# Substitutions in a minibinder against a hydrogenase maturation protease

An arginine in a loop marks this site on a bacterial hydrogenase maturation protease. The loop offers backbone groups for hydrogen bonding, while the strands beside it present valines, a leucine and a tryptophan.

The target sequence: METWQLELTAQGYLHLPAALAQRYFPTDLLVVLPQADEIWLVPLRGPAAGGLLLKQRNARGDRSVLIWEALPPATPPGYRSAVWDATNGVLRMSLQPVAEETV

The starting design, a 90-residue helical minibinder: GKMTPKEIAKVLAELLDKGEYEKALEEVEKFIKDHEEEVKKVLANLTEELLPYRKAYVVYPLLADFVKSGGDSKSKLNLIKLVVKALINA

Backbone model:
């Protein structure tokens, strides 16, 4: 079972690793949907009003997208786990930060 | 008058069950046009009061993508119905 770790920045940008973006978001187009305690990232096959565009962050092909409009107020930055839900065709990201152990 | 997010969700659920996807798309387009101010506020800053409008607004790109792609993706249709059902129950 493959899980992904996605970084949410303080400014509301969500970073997607290149491998994830190439595999599930090949058009760089998606919809971001708040769903209970998750954020669902839904790939689009083509442009549609209300869709968002992934921007390339670096030469490796990591992507970034501003998702603050879908976040609850005061959502803290940090890493969140995500899994691909093949039944619904969506990447489901938990709003709960990844528990971290202090050094 | 203007439909509420819950009212449009009920209309969309019925149309989706009948397979009237283009008609469903037309209805959500009209909802967005009728609620231009709420949509602008959602795009600027999401609040708890605006969350139902955010959910209703998101149906449009999902449904538009589904229809433009031939309306034959079972997983996309299931997702759209799930979003619409959540909006009805909100």
């Amino acid at each position: 079972m493959e899980t992904w770790q996605l970084e949410l920045t303080a400014q509301g940008y969500l970073h997607l690793p290149a491998a994830l973006a190439q595999r599930y978001f090949p058009t760089d187009l998606l919809v971001v949907l708040p769903q209970a305690d998750e954020i669902w990232l839904v790939p689009l096959r083509g442009p549609a009003a209300g869709g968002l565009l992934l921007k390339q962050r670096n030469a490796r092909g990591d992507r970034s997208v501003l998702i603050w409009e879908a976040l609850p107020p005061a959502t803290p930055p940090g890493y969140r786990s995500a899994v691909w839900d093949a039944t619904n065709g969506v990447l489901r990201m938990s709003l709960q930060p990844v528990a971290e152990e202090t050094v | 008058g203007k439909m509420t997010p819950k009212e449009i969700a009920k209309v969309l659920a019925e149309l989706l069950d009948k397979g009237e996807y283009e008609k469903a798309l037309e209805e959500v387009e009209k909802f967005i046009k009728d609620h231009e101010e709420e949509v602008k506020k959602v795009l600027a800053n999401l609040t708890e009061e605006l969350l139902p409008y955010r959910k209703a607004y998101v149906v449009y790109p999902l449904l538009a993508d589904f229809v433009k792609s031939g309306g034959d993706s079972k997983s996309k249709l299931n997702l759209i119905k799930l979003v619409v059902k959540a909006l009805i129950n909100a």

All complexes described here were modeled, and the binding outcomes are predictions from those models rather than measurements.

## D65Y+S75T

With D65Y+S75T applied to the starting design, predicted binding was greatly reduced. In binder helix 3, D65 had rested against target L44 and hydrogen-bonded to the backbone of R45 and G46; in helix 4, S75 had met target N88. The variant could not be placed reliably. Losing the aspartate's bonds seemed the likelier cause, though neither substitution was tested alone.

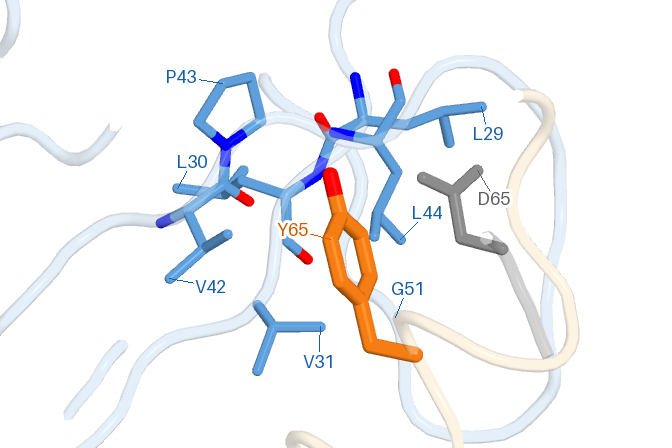
D65Y overlaid on the earlier design's pose near target V31, V42 and L44, with the old side chain gray, the new one orange and target residues blue. In every panel, a dashed line is a polar contact in that particular model; the discussion ignores those that don't recur across predictions.

## Y57A+P61N+D65P

Given Y57A+P61N+D65P, the binder was expected to bind far worse. Binder Y57 had grazed target G50, and P61 had sat against target V31 and G50. Again no trustworthy pose emerged. Proline at 65 removed the carboxylate and may have distorted helix 3, but the other substitutions could have contributed. The starting design stayed.

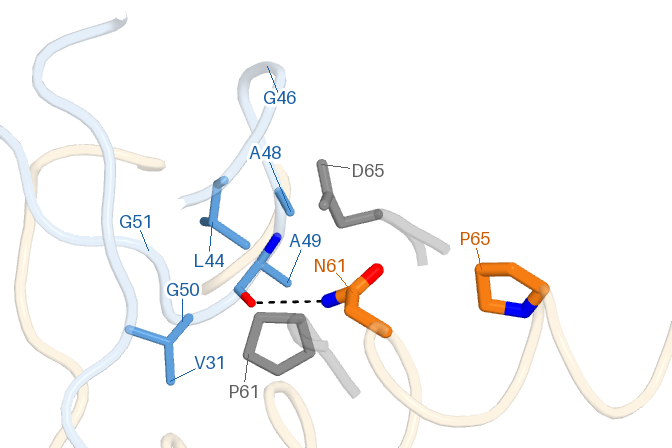
P61N and D65P beside target V31, L44, G46 and G50.

## L43H

L43H tightened the binder's predicted grip. In helix 2, the leucine had only brushed target W68 and E69, whereas histidine hydrogen-bonded to E69. A polar ring plausibly suited that carboxylate better than a hydrocarbon did. This became the best design so far.

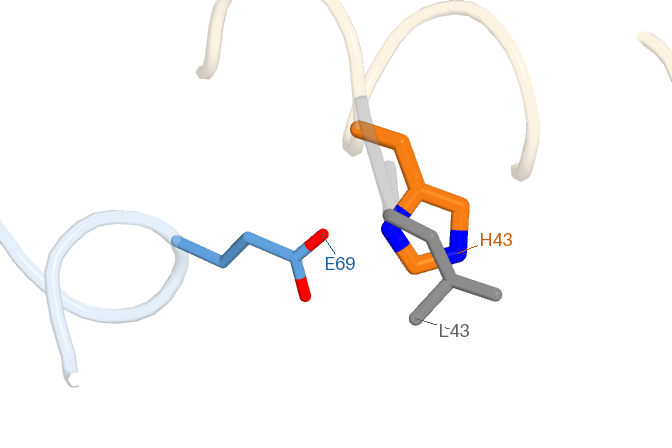
L43H beside target E69.

## D72N+L79N+A86Q

Relative to the best design so far, D72N+L79N+A86Q made a much poorer predicted binder. Binder D72, in a loop, had lacked a steady contact, and A86 had scarcely reached target Q35, but L79 in helix 4 had lain against target W40 and V42. A polar amide on that hydrophobic patch was the natural suspect, although the variant's placement was too uncertain to confirm it.

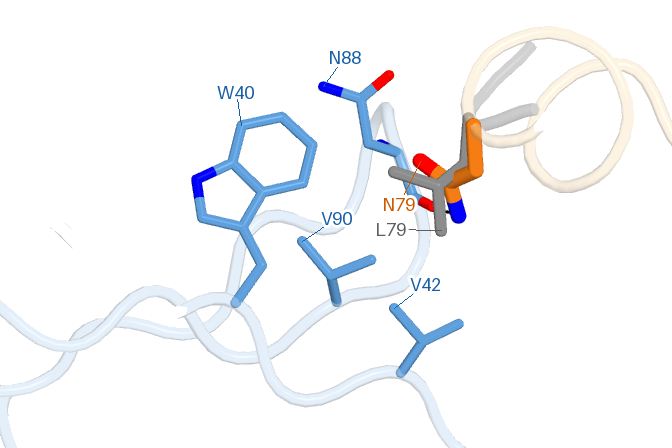
L79N among target W40, V42, N88 and V90.

## N78S

With N78S applied, modeled binding was reduced. Asparagine and serine at this helix 4 position both merely skimmed target N88, so the contacts did not explain the loss. N78 was retained.

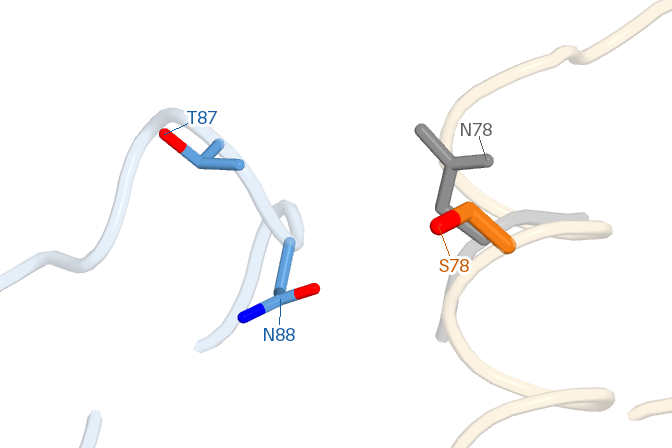
N78S near target T87 and N88.

## A64Q

Given A64Q, the binder was expected to bind no differently. The helix 3 alanine had hardly met target A48; glutamine leaned on it and hydrogen-bonded to the backbone of target A49. The cost of ordering and desolvating a flexible amide may have cancelled the gain. Alanine stayed.

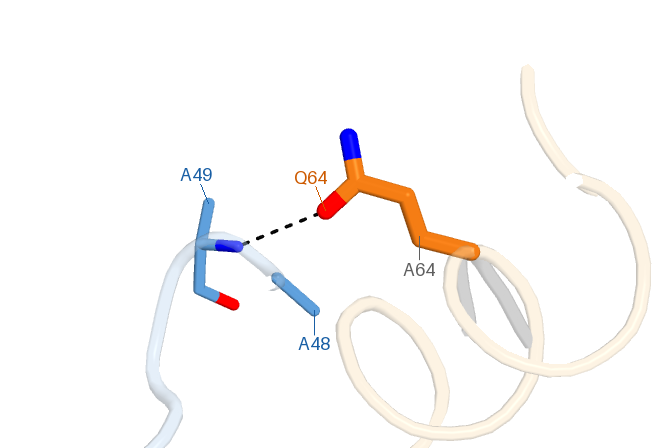
A64Q beside target A48 and A49.

## R54Y

The binder was altered by R54Y, and its computed grip tightened. Tyrosine preserved the arginine's hydrogen bond from helix 3 to the backbone of target V32 and added packing against P34, E69 and A70. The ring probably helped by supplying a broad, rigid surface without sacrificing the polar contact. It was carried forward.

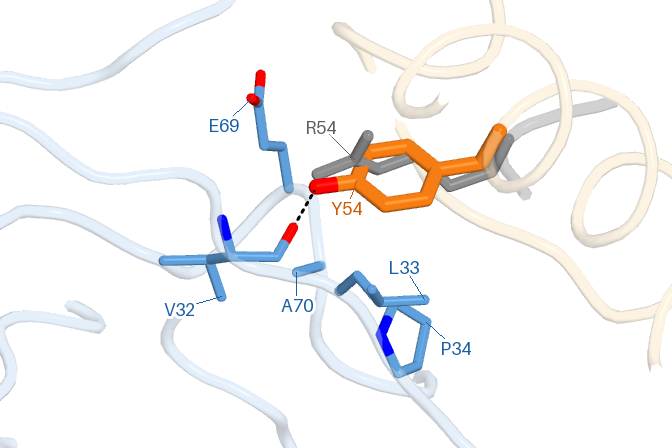
R54Y among target V32, P34, E69 and A70.

## S69Q+A86E

Compared with the best design so far, S69Q+A86E made a better predicted binder, and both were kept. Binder Q69 in helix 3 lay against target R45, as serine had. In helix 4, E86 reached target Q35 with a hydrogen bond unavailable to the alanine side chain. Either longer residue could have helped.

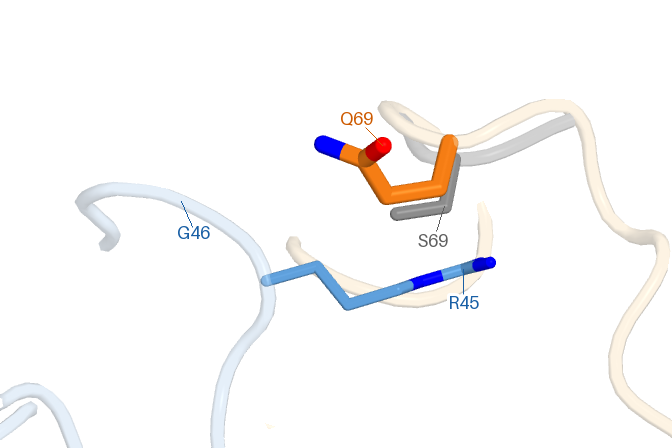
S69Q beside target R45 and G46.

## P61V

With P61V in place, predicted binding was enhanced. Valine kept the contact with target G50 and exchanged target V31 for L44. Elsewhere, binder Y54 and V58 gained packing against target V32 and L33 respectively, and binder N78 bonded to the backbone of target T87; binder Y54 and V83 lost contact with target A70 and L33. Removing a proline from helix 3 may have let the binder seat better. Valine was adopted.

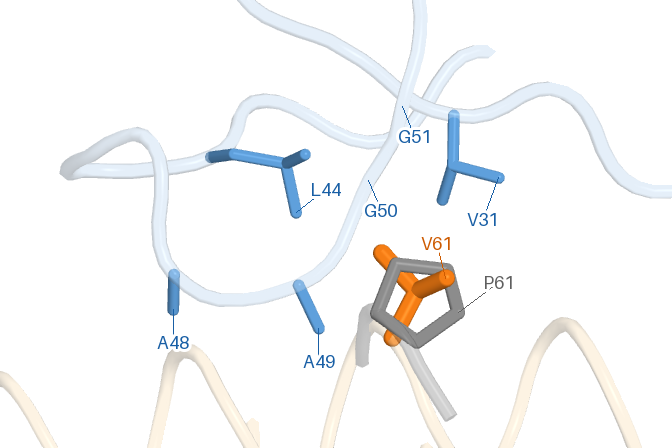
P61V among target V31, L44 and G50.

## S75P+K76Q

Given S75P+K76Q, the binder was expected to bind better, and the pair went forward. Proline maintained serine's contact with target N88. Glutamine gave up lysine's hydrogen bond to the backbone of target P43, only grazing P43 and R45. The backbone of binder Q69 gained a bond to target R45, while binder H43 lost its bond to target E69. The contacts offered no clear explanation, though proline may have steadied the beginning of helix 4.

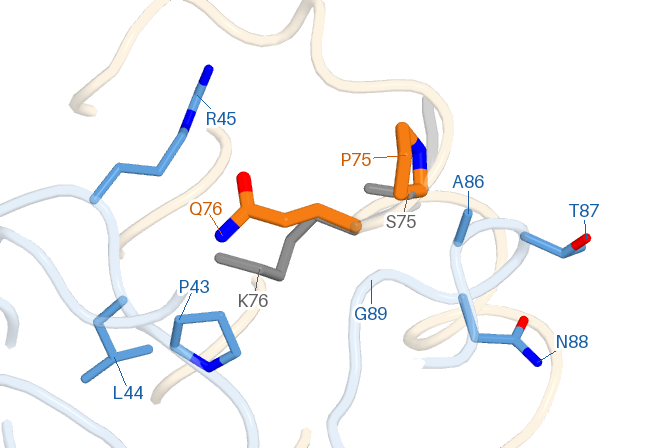
S75P and K76Q near target P43, R45 and N88.

## L79V

L79V left the modeled grip about as it was. Leucine had spanned target W40, V42, N88 and V90, whereas valine held only N88. Binder H43 regained its bond to target E69, and binder V83 its contact with target L33, perhaps in compensation. A smaller aliphatic residue thus seemed tolerable, but leucine remained.

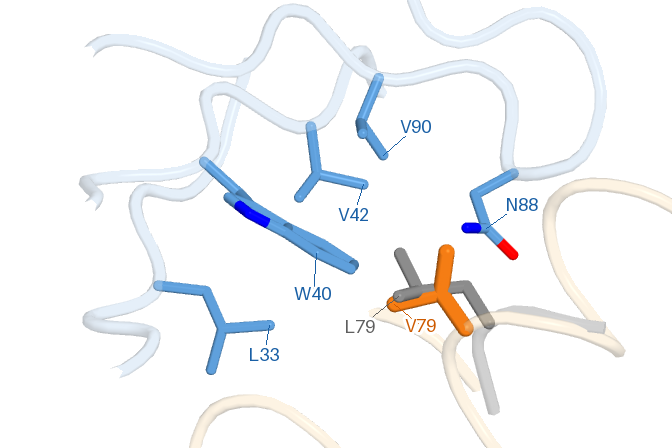
L79V among target W40, V42, N88 and V90.

## V42A+Y60F+L62V

Against the best design so far, V42A+Y60F+L62V made a better computed binder, and all were kept. Binder position 42, in helix 2, had no lasting target contact either way. In helix 3, F60 covered target A49 as tyrosine had, while V62 drew back from target V31 and V42, only brushing them and L44. Binder Y54 gained a hydrogen bond and packing with target E69 but lost packing against V32. A small repositioning may have helped; no single substitution could be credited.

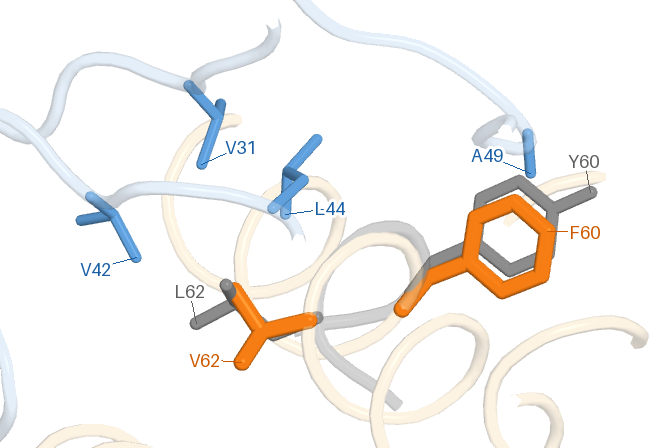
L62V and Y60F near target V31, V42, L44 and A49.

## E86A

With E86A applied, predicted binding was maintained. The hydrogen bond from this position to target Q35 vanished, and binder K55 gained contact with target L33. That bond therefore looked dispensable here, hinting that S69Q had mattered more in the earlier pair. E86 stayed.

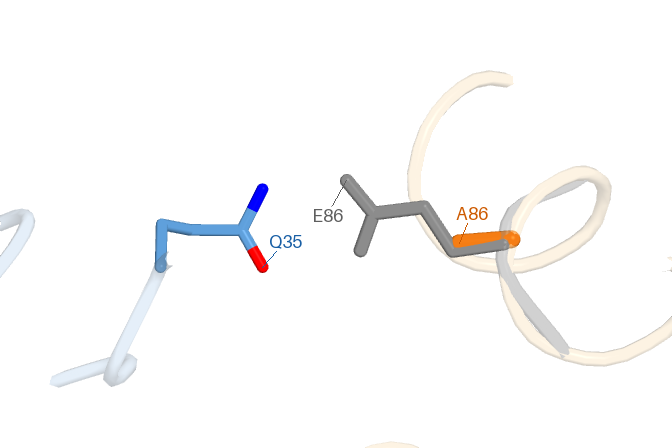
E86A beside target Q35.

## Q69N

Given Q69N, the binder was expected to bind about equally well. Asparagine still lay against target R45, with a backbone hydrogen bond to it, and binder K55 again met target L33. Either amide apparently served, and glutamine was retained.

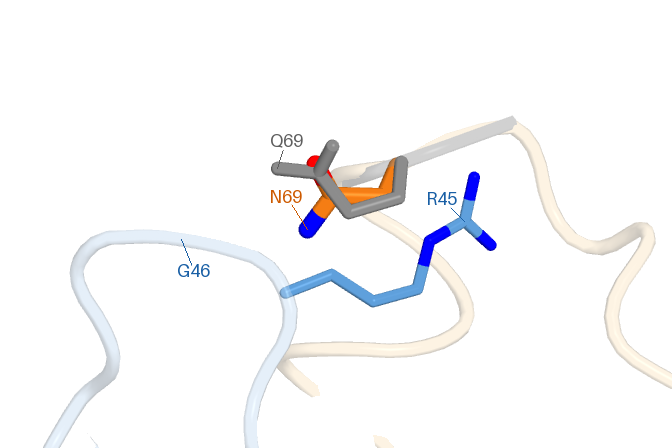
Q69N beside target R45 and G46.

## S73Y

Altering the binder by S73Y kept its predicted grip much the same. In the loop before helix 4, tyrosine settled against target R45, which serine had only grazed, but binder D72 lost its salt bridge to that arginine. One interaction seemingly replaced another, and the substitution was not kept.

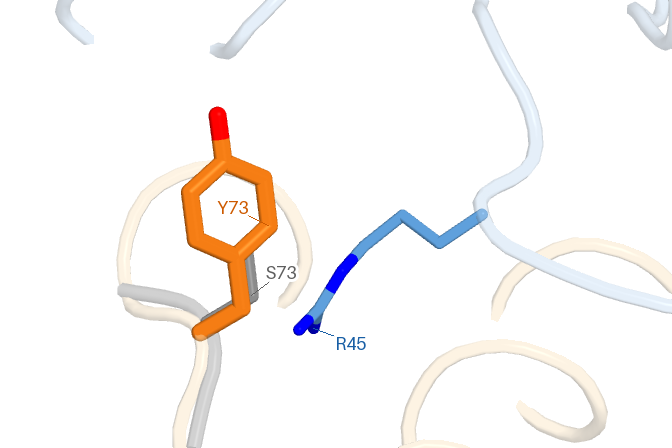
S73Y beside target R45.

## Q69E+L79Y

Relative to the best design so far, Q69E+L79Y made a poorer predicted binder. Binder E69 still met target R45, with a backbone hydrogen bond, and Y79 touched the same residues as leucine. Binder L46, Y54 and S73 even gained contacts, so the contacts did not account for the decline. Tyrosine may have been too bulky or polar beside target W40, but the glutamate's effect could not be separated.

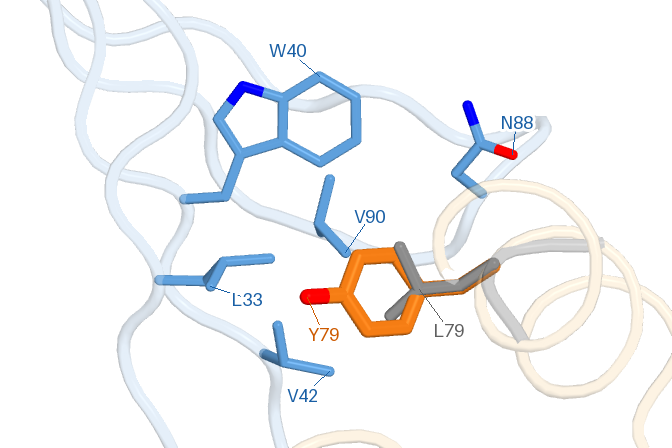
L79Y among target W40, V42, N88 and V90.

## The final design and what the target favored

The best design overall carried V42A+L43H+R54Y+Y60F+P61V+L62V+S69Q+S75P+K76Q+A86E and was predicted to bind far better than the start, with a confidently modeled interface.

Its sequence: GKMTPKEIAKVLAELLDKGEYEKALEEVEKFIKDHEEEVKKAHANLTEELLPYYKAYVVFVVLADFVKQGGDSKPQLNLIKLVVKELINA

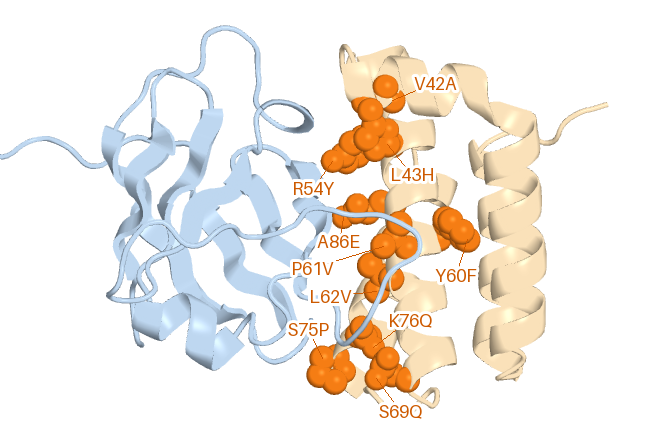
The final complex, with the target pale blue, the binder pale orange and side chains that differ from the start as orange spheres.

Binder helices 3 and 4 carried the interface. On helix 3, the predictions favored tyrosine at 54, bonding to target V32 and E69, and valine over proline at 61, against target L44 and G50. Hydrophobic binder residues V58 and F60 covered target L33 and A49. The favored design surrounded target R45 with an aspartate at 65 bonding to the loop backbone, an amide at 69 and a salt bridge from D72.

On helix 4, the predictions favored asparagine over serine at 78 and an aliphatic residue at 79, where leucine joined binder L82 against target W40. Proline at 75 did well together with glutamine at 76. On helix 2, histidine was preferred to leucine at 43, although its hydrogen bond did not persist.

The predictions argued against replacing binder D65 with tyrosine or proline, or L79 with asparagine or tyrosine, though that evidence came only from combined substitutions. Extra contacts from binder positions 64, 73 or 86 brought no predicted benefit on their own.